User: I'd like to learn what makes an antibody better against an integrase from Rhizobium, going through replacements one at a time. Here are the chains, each numbered sequentially from its own first residue.
Target: MSNPLTWRDDIYRRLAKSGAVDVGAVYPPKAGGRLWRWRIWLTASGTKAEGTSGTEAEAQRRVEERFQQFLTAASLSPSGSD
Starting design, heavy and light chains: VH: QVQLQESGPGLVAPSQSLSITCTVSGFSLTNYYVNWVRQPPGKGLEWLGMIDTDGDTSYNSALKSRLSISKDNSKSQVFLKMNSLHTDDTARYYCARLHYGGLDYWGQGTTLTVSS VL: DIVLTQSPASLSASVGETVTITCRASGNINGNLAWYQQKQGKSPQLLVYYTSNLADGVPSRFSGSGSGTQYSLKINSLQPDDFGSYYCQHSYKPPFTFGGGTKLEIK

Here is the predicted structure of the unmutated complex.
């Protein structure tokens, strides 16, 4: 499946967008920490909506993964799953 | 390669208007905010304003009545306009990209001299 | 508007020394503070964003810290290339004001 998310600046974080809808974010490490934080606003039942990662790229991948899981659980596949 | 480059008139008379263009490459104005900053000769940095990804603007409180920032996403250009110029507006003017609250790429700046 | 008070305004130090520059905000900026270095005749360069994150290519002898209204930039083992001016800036709420600057000169 293609990744439907694009990323845009929101001052202290970057936002994941699906079209015109913000669906998640990544945050840089806070003072005293090394871990990036990620969050998604919609997720499949039984999956975590937030977590940490060692790099920005990995944090973004976690948001993208959770978004795909949400689409699958909601029967909102971009291809052939109905 | 992220780049920003300012171009402006160089010399302007008092009471006239300033127009500076910031041309960007290596990123999209729909994904990053751009800020304007100036520096008078021998002095510190002064934040002038910014334009967000949707085209909404914020301005330096003391200069707000004289400033206007706009952009053209398709041309990769951001515009700074300042009216009613004084000699105190003599400075180097920069545009810079905002990323996680820091200005990570700056243009080389363009000098404005306001003189009769 | 949040005002940033930077100290000291100027500082003389020798190569190899450790220096600390401070930035005090007039209100809580919740870690939204960046540091810049500017060498004579050049554009500013980002050193640190969001209190303590080093920008790409910045040596690890630079470090930022702080919280609330009190922030610091520390430079360990000063090198000749470190001399110049330093500015803090907040990005908590517009206007995103700068500190007054610190000029770091070789002793």
């Amino acid at each position: 499946m293609s990744n439907p998310l694009t990323w845009r600046d929101d001052i202290y974080r970057r936002l994941a967008k699906s079209g015109a809808v913000d669906v998640g974010a990544v945050y840089p490490p806070k003072a005293g920490g090394r871990l990036w934080r990620w969050r998604i606003w919609l997720t499949a039942s039984g999956t975590k909506a937030e977590g940490t990662s060692g790099t920005e790229a990995e944090a973004q991948r976690r948001v993208e993964e959770r978004f795909q899981q949400f689409l699958t659980a909601a029967s909102l596949s971009p291809s052939g799953s109905d | 390669q992220v780049q920003l480059q300012e171009s402006g008139p160089g010399l302007v008379a008092p009471s006239q208007s300033l127009s500076i263009t910031c041309t960007v490459s290596g990123f999209s104005l729909t994904n990053y905010y751009v800020n304007w900053v100036r520096q008078p000769p021998g002095k510190g940095l002064e934040w002038l304003g910014m334009i967000d990804t949707d085209g909404d603007t914020s301005y330096n409180s003391a200069l707000k009545s004289r400033l206007s920032i706009s952009k053209d996403n398709s041309k990769s250009q951001v515009f700074l306009k300042m009216n009613s110029l004084h000699t105190d507006d003599t400075a180097r003017y920069y545009c810079a990209r905002l990323h996680y609250g820091g200005l990570d790429y700056w243009g080389q700046g363009t000098t404005l001299t306001v003189s009769s | 508007d949040i005002v940033l008070t930077q100290s000291p305004a100027s500082l003389s130090a020798s190569v190899g020394e450790t220096v600390t520059i401070t930035c005090r905000a007039s209100g809580n900026i919740n870690g939204n503070l960046a540091w810049y270095q500017q060498k004579q005749g050049k554009s500013p360069q980002l050193l640190v964003y969001y209190t303590s994150n080093l920008a790409d290519g910045v040596p690890s002898r630079f470090s930022g810290s702080g919280s609330g209204t009190q922030y610091s930039l520390k430079i360990n083992s000063l090198q000749p290339d470190d001399f110049g001016s330093y500015y803090c800036q907040h990005s908590y709420k517009p206007p995103f004001t700068f500190g007054g600057g610190t000029k770091l000169e070789i002793k």
How does this design sit?

Reply: Everything here is computed: both the complexes and the verdicts on binding come from modelling, not from measurement. In the model, the third heavy-chain CDR does most of the work. Heavy-chain Y100 packs on the target's R13, R14, P28, W36 and E56, hydrogen-bonds to E56, and shares a backbone hydrogen bond with I11, as does heavy-chain G101. In the first heavy-chain CDR, N31 pairs backbone to backbone with the target's D9, while Y33 packs on D9 and I11. The light chain covers a target loop, P28 to A31, mainly with Y50, T51 and N53 of its second CDR.

User: Take a variant with four heavy-chain replacements: N to D at position 31, H to F at 99, Y to F at 100 and G to S at 101. What happens?

Reply: N31, Y100 and G101 make the contacts just described, and H99 only grazes the target. Predicted binding is far weaker, so the starting design remains the running best. The model no longer places this variant reliably, so its new contacts can't be read, and four simultaneous changes leave no single culprit.

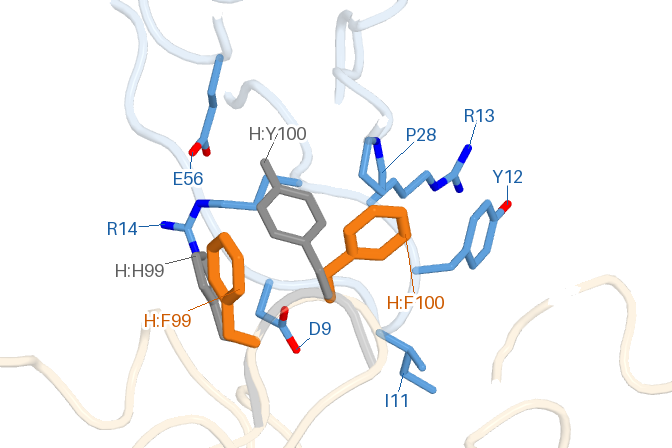
Heavy-chain Y100F and H99F near the target's I11, R14 and E56, with old side chains in gray, new ones in orange and target residues in blue. In every panel, a dashed line is a polar contact in that particular model; the description keeps to bonds found in a majority of the models.

User: Now the light chain: S to Y at position 52, in the second CDR.

Reply: S52 sits lightly against the target's K30, A31 and G32. With tyrosine, computed binding goes down, and the replacement is not kept. Y52 does pack on A31 and G32, but light-chain T51 loses A31, light-chain Y50 loses P29 and heavy-chain L98 loses I11. The larger ring probably displaces neighbors that were already well placed.

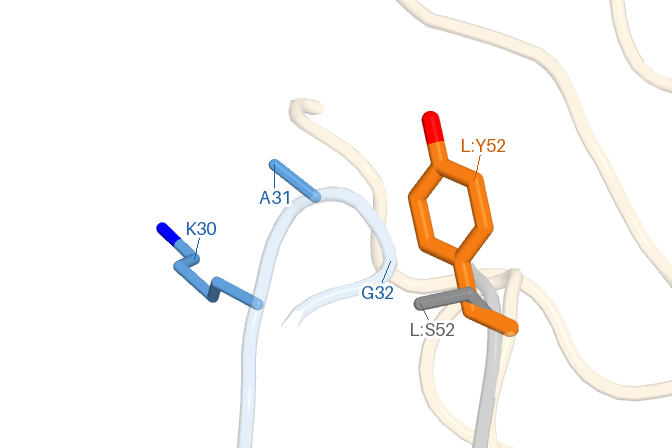
Light-chain S52Y beside the target's K30, A31 and G32.

User: What about Y to W at heavy-chain position 33, in the first CDR?

Reply: Y33 packs on the target's D9 and I11. The tryptophan variant is expected to be a weaker binder, so the running best stands. W33 gains a hydrogen bond to the backbone of D9 and packs on D10 and I11, and heavy-chain Y32 and H99 each pick up a contact with D9. In exchange, heavy-chain Y100 loses its backbone hydrogen bond with I11, and L98 its packing there. The bulkier side chain likely costs more nearby than it earns.

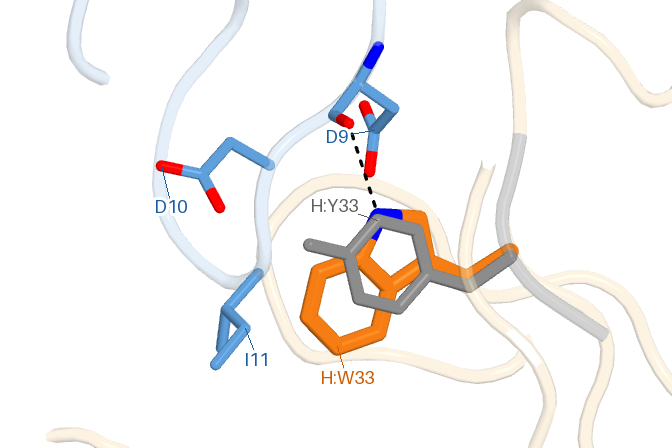
Heavy-chain Y33W beside the target's D9, D10 and I11.

User: Another combination: heavy-chain T to P at position 53, H to Y at 99 and Y to S at 100, plus light-chain S to G at 52.

Reply: T53, in the second heavy-chain CDR, hydrogen-bonds to the target's R8. Y100 is the broad central contact, while H99 and light-chain S52 touch lightly. Predicted affinity falls sharply, and nothing carries forward. There is no dependable placement to inspect. Serine at 100 removes a large aromatic surface, which may well contribute, but the four changes can't be separated.

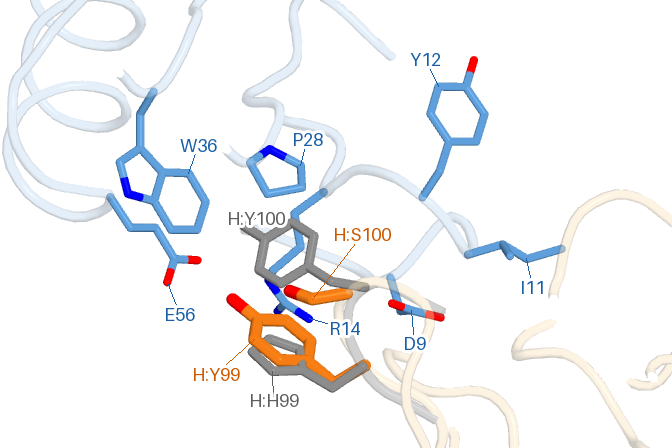
Heavy-chain Y100S and H99Y near the target's I11, R14, W36 and E56.

User: And T to F at light-chain position 51?

Reply: T51 packs on the target's A31. Predicted binding is weaker with phenylalanine, so threonine stays. F51 still packs on A31, yet neighboring Y50 loses P28 and P29. A large ring here seems to add little while disturbing a better contact next door.

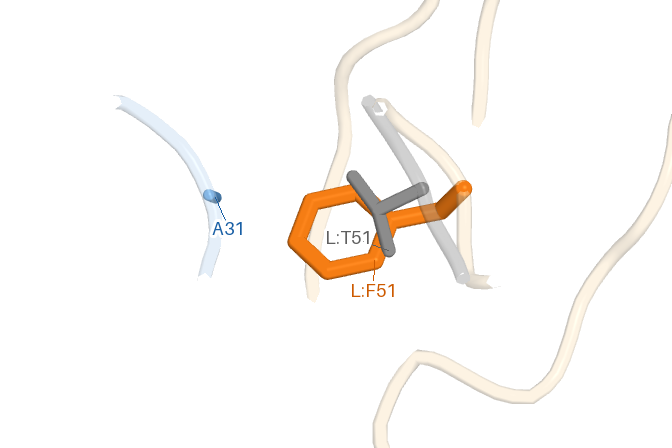
Light-chain T51F beside the target's A31.

User: Next, N to W at light-chain position 53.

Reply: The side chain of N53 hydrogen-bonds to the backbone of the target's P29. Computed binding goes down by a large margin, and the running best is unchanged. The model has no trustworthy position for this variant, so no replacement contacts can be listed. Tryptophan is much larger and lacks asparagine's amide, so losing that hydrogen bond is a plausible part of the problem.

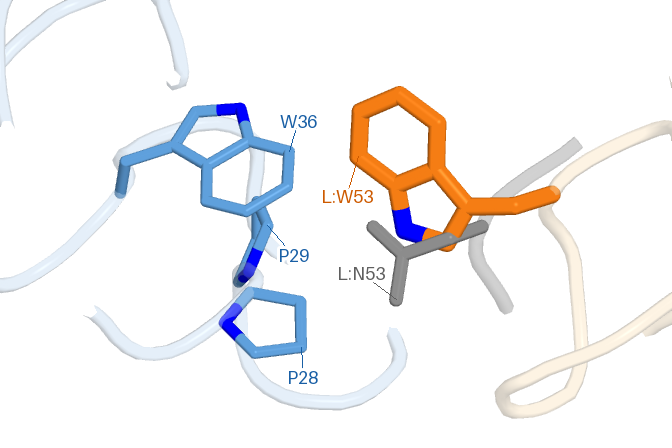
Light-chain N53W near the target's P28, P29 and W36.

User: How about S to N at light-chain position 91, in the third CDR?

Reply: S91 makes only slight contact with the target's I11. Even so, the variant is expected to be a much weaker binder, and serine remains. Its placement is too uncertain to read, and such a minor contact doesn't explain so large a drop.

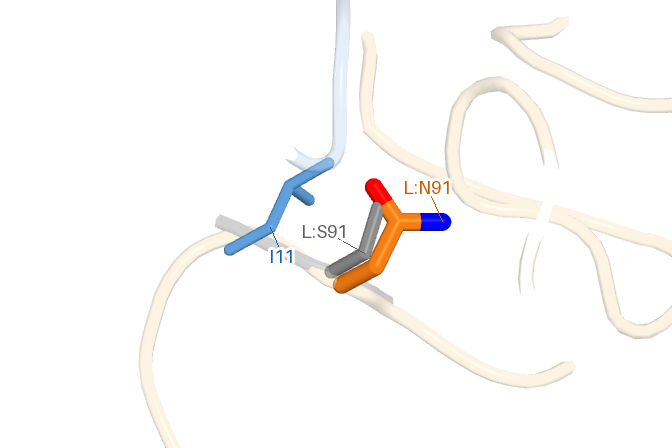
Light-chain S91N near the target's I11.

User: Back to heavy-chain position 33, this time Y to N.

Reply: Y33 still packs on the target's D9 and I11 here. Predicted binding is stronger, and this variant becomes the running best. N33 packs on D9 and hydrogen-bonds to it. Although it gives up I11, heavy-chain M50 now packs there, and N31 gains W7. A small polar side chain probably suits acidic D9 while leaving room for neighbors, whereas tryptophan added bulk.

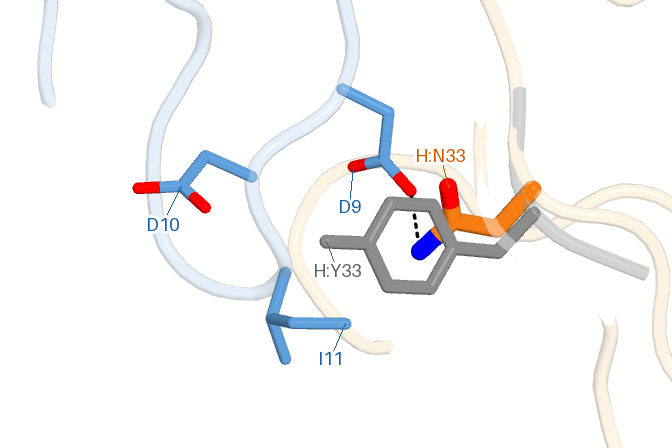
Heavy-chain Y33N beside the target's D9, D10 and I11.

User: With N33 in place, what does G to S at heavy-chain position 101 do?

Reply: G101 contributes a backbone hydrogen bond with the target's I11. Predicted affinity falls, so glycine is retained. S101 keeps that hydrogen bond, but N31 loses W7, N33 loses its packing on D9 and M50 loses I11. Even a small added side chain appears to unsettle the surrounding fit.

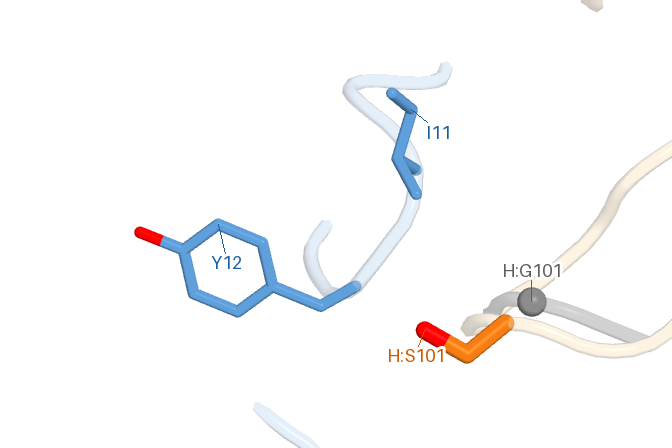
Heavy-chain G101S beside the target's I11 and Y12.

User: And S to F at light-chain position 52?

Reply: S52 again rests lightly near the target's K30, A31 and G32. Computed binding goes down, and the replacement is dropped. F52 packs on K30 and A31, but T51 loses A31. As with tyrosine, the ring's own contacts don't make up for the change, probably because of its size.

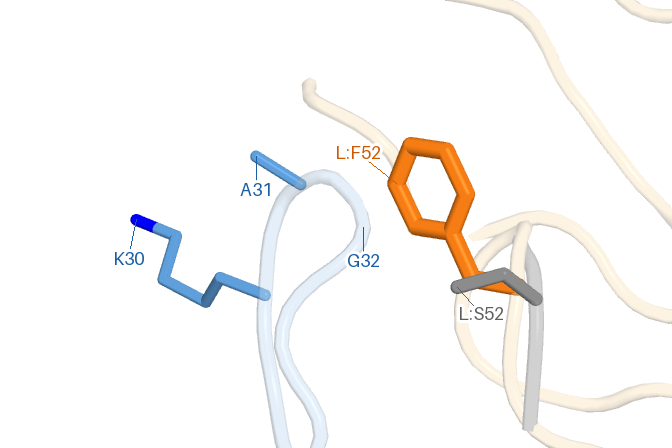
Light-chain S52F beside the target's K30, A31 and G32.

User: Try N to F at heavy-chain position 31.

Reply: In the running best, N31 packs on the target's W7, pairs backbone to backbone with D9 and makes a backbone hydrogen bond to R14. Predicted binding is about the same, so N31 stays. F31 keeps the D9 pairing and packs on T6 and R8, but loses W7 and the R14 hydrogen bond. These gains and losses may roughly cancel.

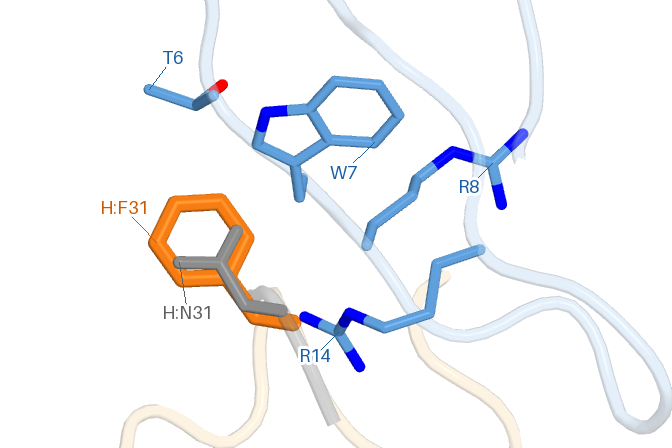
Heavy-chain N31F near the target's T6, W7, R8 and R14.

User: What of H to K at heavy-chain position 99?

Reply: H99 barely reaches the target's D9, R14 and E56. With lysine, computed binding goes up, and the variant is the new running best. K99 packs on R14 and forms a salt bridge with E56. Its positive charge meeting that negative one is the likely reason.

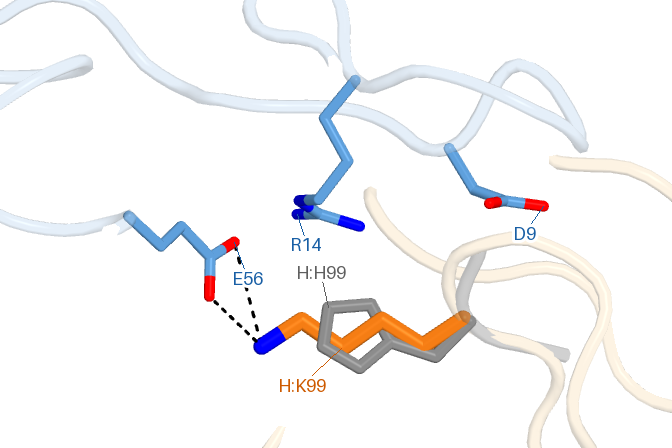
Heavy-chain H99K near the target's D9, R14 and E56.

User: Now four together: heavy-chain D to N at position 52, D to T at 56 and Y to F at 100, with light-chain G to S at 31.

Reply: Y100 has its broad packing, the backbone hydrogen bond with I11 and a hydrogen bond to the target's E56. The other three have no steady target contact. This variant is predicted to be a stronger binder, and all four replacements carry forward. F100 keeps everything except the E56 hydrogen bond, and the other three still touch nothing steadily. The contacts therefore don't explain the gain, and no one replacement can claim it.

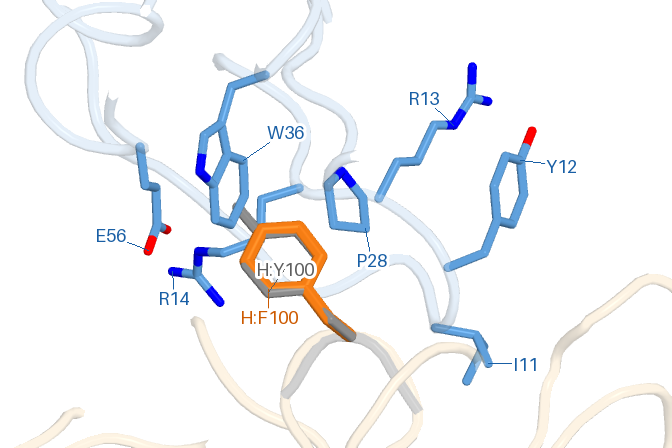
Heavy-chain Y100F among the target's I11, R13, R14, P28, W36 and E56.

User: From there, F to W at heavy-chain position 100?

Reply: F100 packs on the target's R13, R14, P28, W36 and E56 and holds the backbone hydrogen bond with I11. Predicted binding is weaker, so phenylalanine stays. W100 keeps the packing and adds V26 and Y27, but the I11 hydrogen bond disappears. The larger aromatic probably doesn't fit without giving up that backbone pairing.

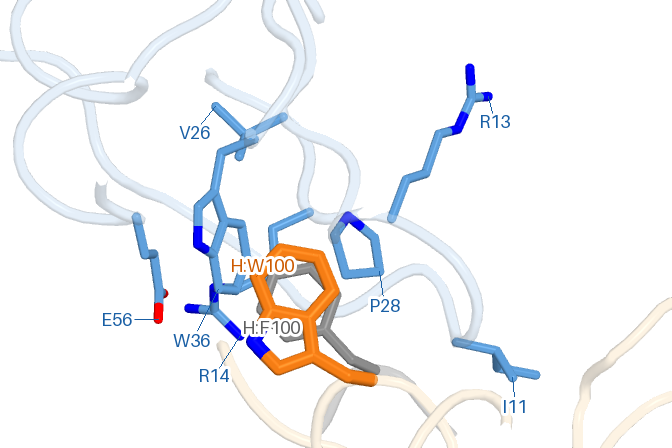
Heavy-chain F100W among the target's I11, R14, V26, P28, W36 and E56.

User: Does S to N at light-chain position 91 behave differently in this background?

Reply: S91 still only brushes the target's I11. The variant is expected to be a weaker binder, though the drop isn't as severe as before, and serine stays. N91 brushes I11 just as lightly, while heavy-chain F100 gains V26. Nothing in those contacts accounts for the loss.

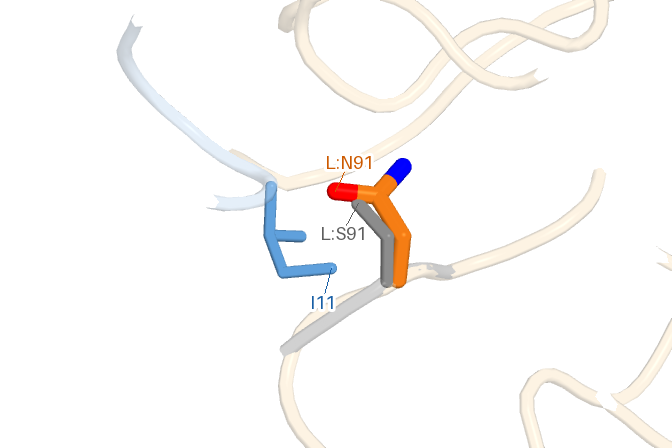
Light-chain S91N near the target's I11.

User: And N to D at heavy-chain position 31, by itself?

Reply: N31 packs on the target's W7, keeps its backbone hydrogen bonds with D9 and R14, and now hydrogen-bonds to K17. Predicted affinity holds level, so N31 is kept. D31 retains both backbone links and forms a salt bridge with K17, but loses W7. The favorable charge pairing may simply offset the lost packing.

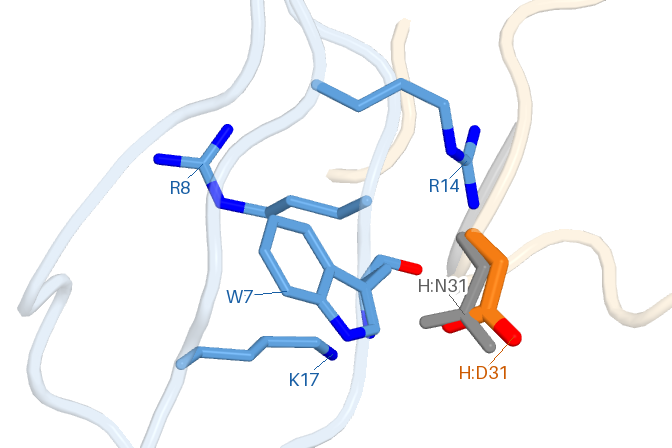
Heavy-chain N31D near the target's W7, R8, R14 and K17.

User: Which design comes out on top, then?

Reply: The overall best is the variant that brought in F100, built on N33 and K99.
Final design, heavy and light chains: VH: QVQLQESGPGLVAPSQSLSITCTVSGFSLTNYNVNWVRQPPGKGLEWLGMINTDGTTSYNSALKSRLSISKDNSKSQVFLKMNSLHTDDTARYYCARLKFGGLDYWGQGTTLTVSS VL: DIVLTQSPASLSASVGETVTITCRASGNINSNLAWYQQKQGKSPQLLVYYTSNLADGVPSRFSGSGSGTQYSLKINSLQPDDFGSYYCQHSYKPPFTFGGGTKLEIK
It is predicted to bind far more strongly than the starting design. It differs by heavy-chain Y33N, D52N, D56T, H99K and Y100F, and light-chain G31S.

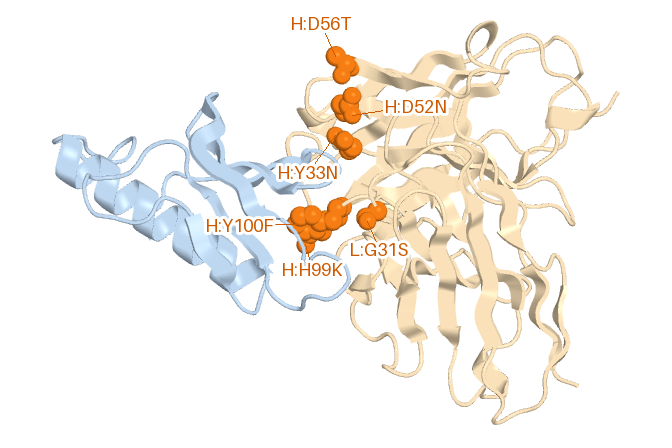
The whole final complex, with the target in pale blue, the binder in pale orange and the changed side chains as orange spheres.

User: So what does this target want from a binder?

Reply: The predictions favor a heavy chain that carries the center:

At position 100, they favor an aromatic that packs across R13, R14, P28, W36 and E56 while keeping the I11 backbone hydrogen bond. Phenylalanine does this, though its gain came in company; tryptophan is too much. Position 99 favors lysine, opposite acidic E56. Position 33 favors small, polar asparagine beside D9, not a bulky aromatic. Position 101 favors glycine. Position 31 is tolerant: N, D and F score alike when tested singly, and all keep the backbone pairing with D9.

On the light chain, the predictions favor restraint along the P28 to A31 loop. Keep T51 and S52, since large rings there weaken predicted binding, and keep N53 for its hydrogen bond to P29. Leave S91 alone too, although the contacts don't say why. Above all, avoid judging a replacement by its own new contacts: several variants gain some and still lose out when their neighbors shift.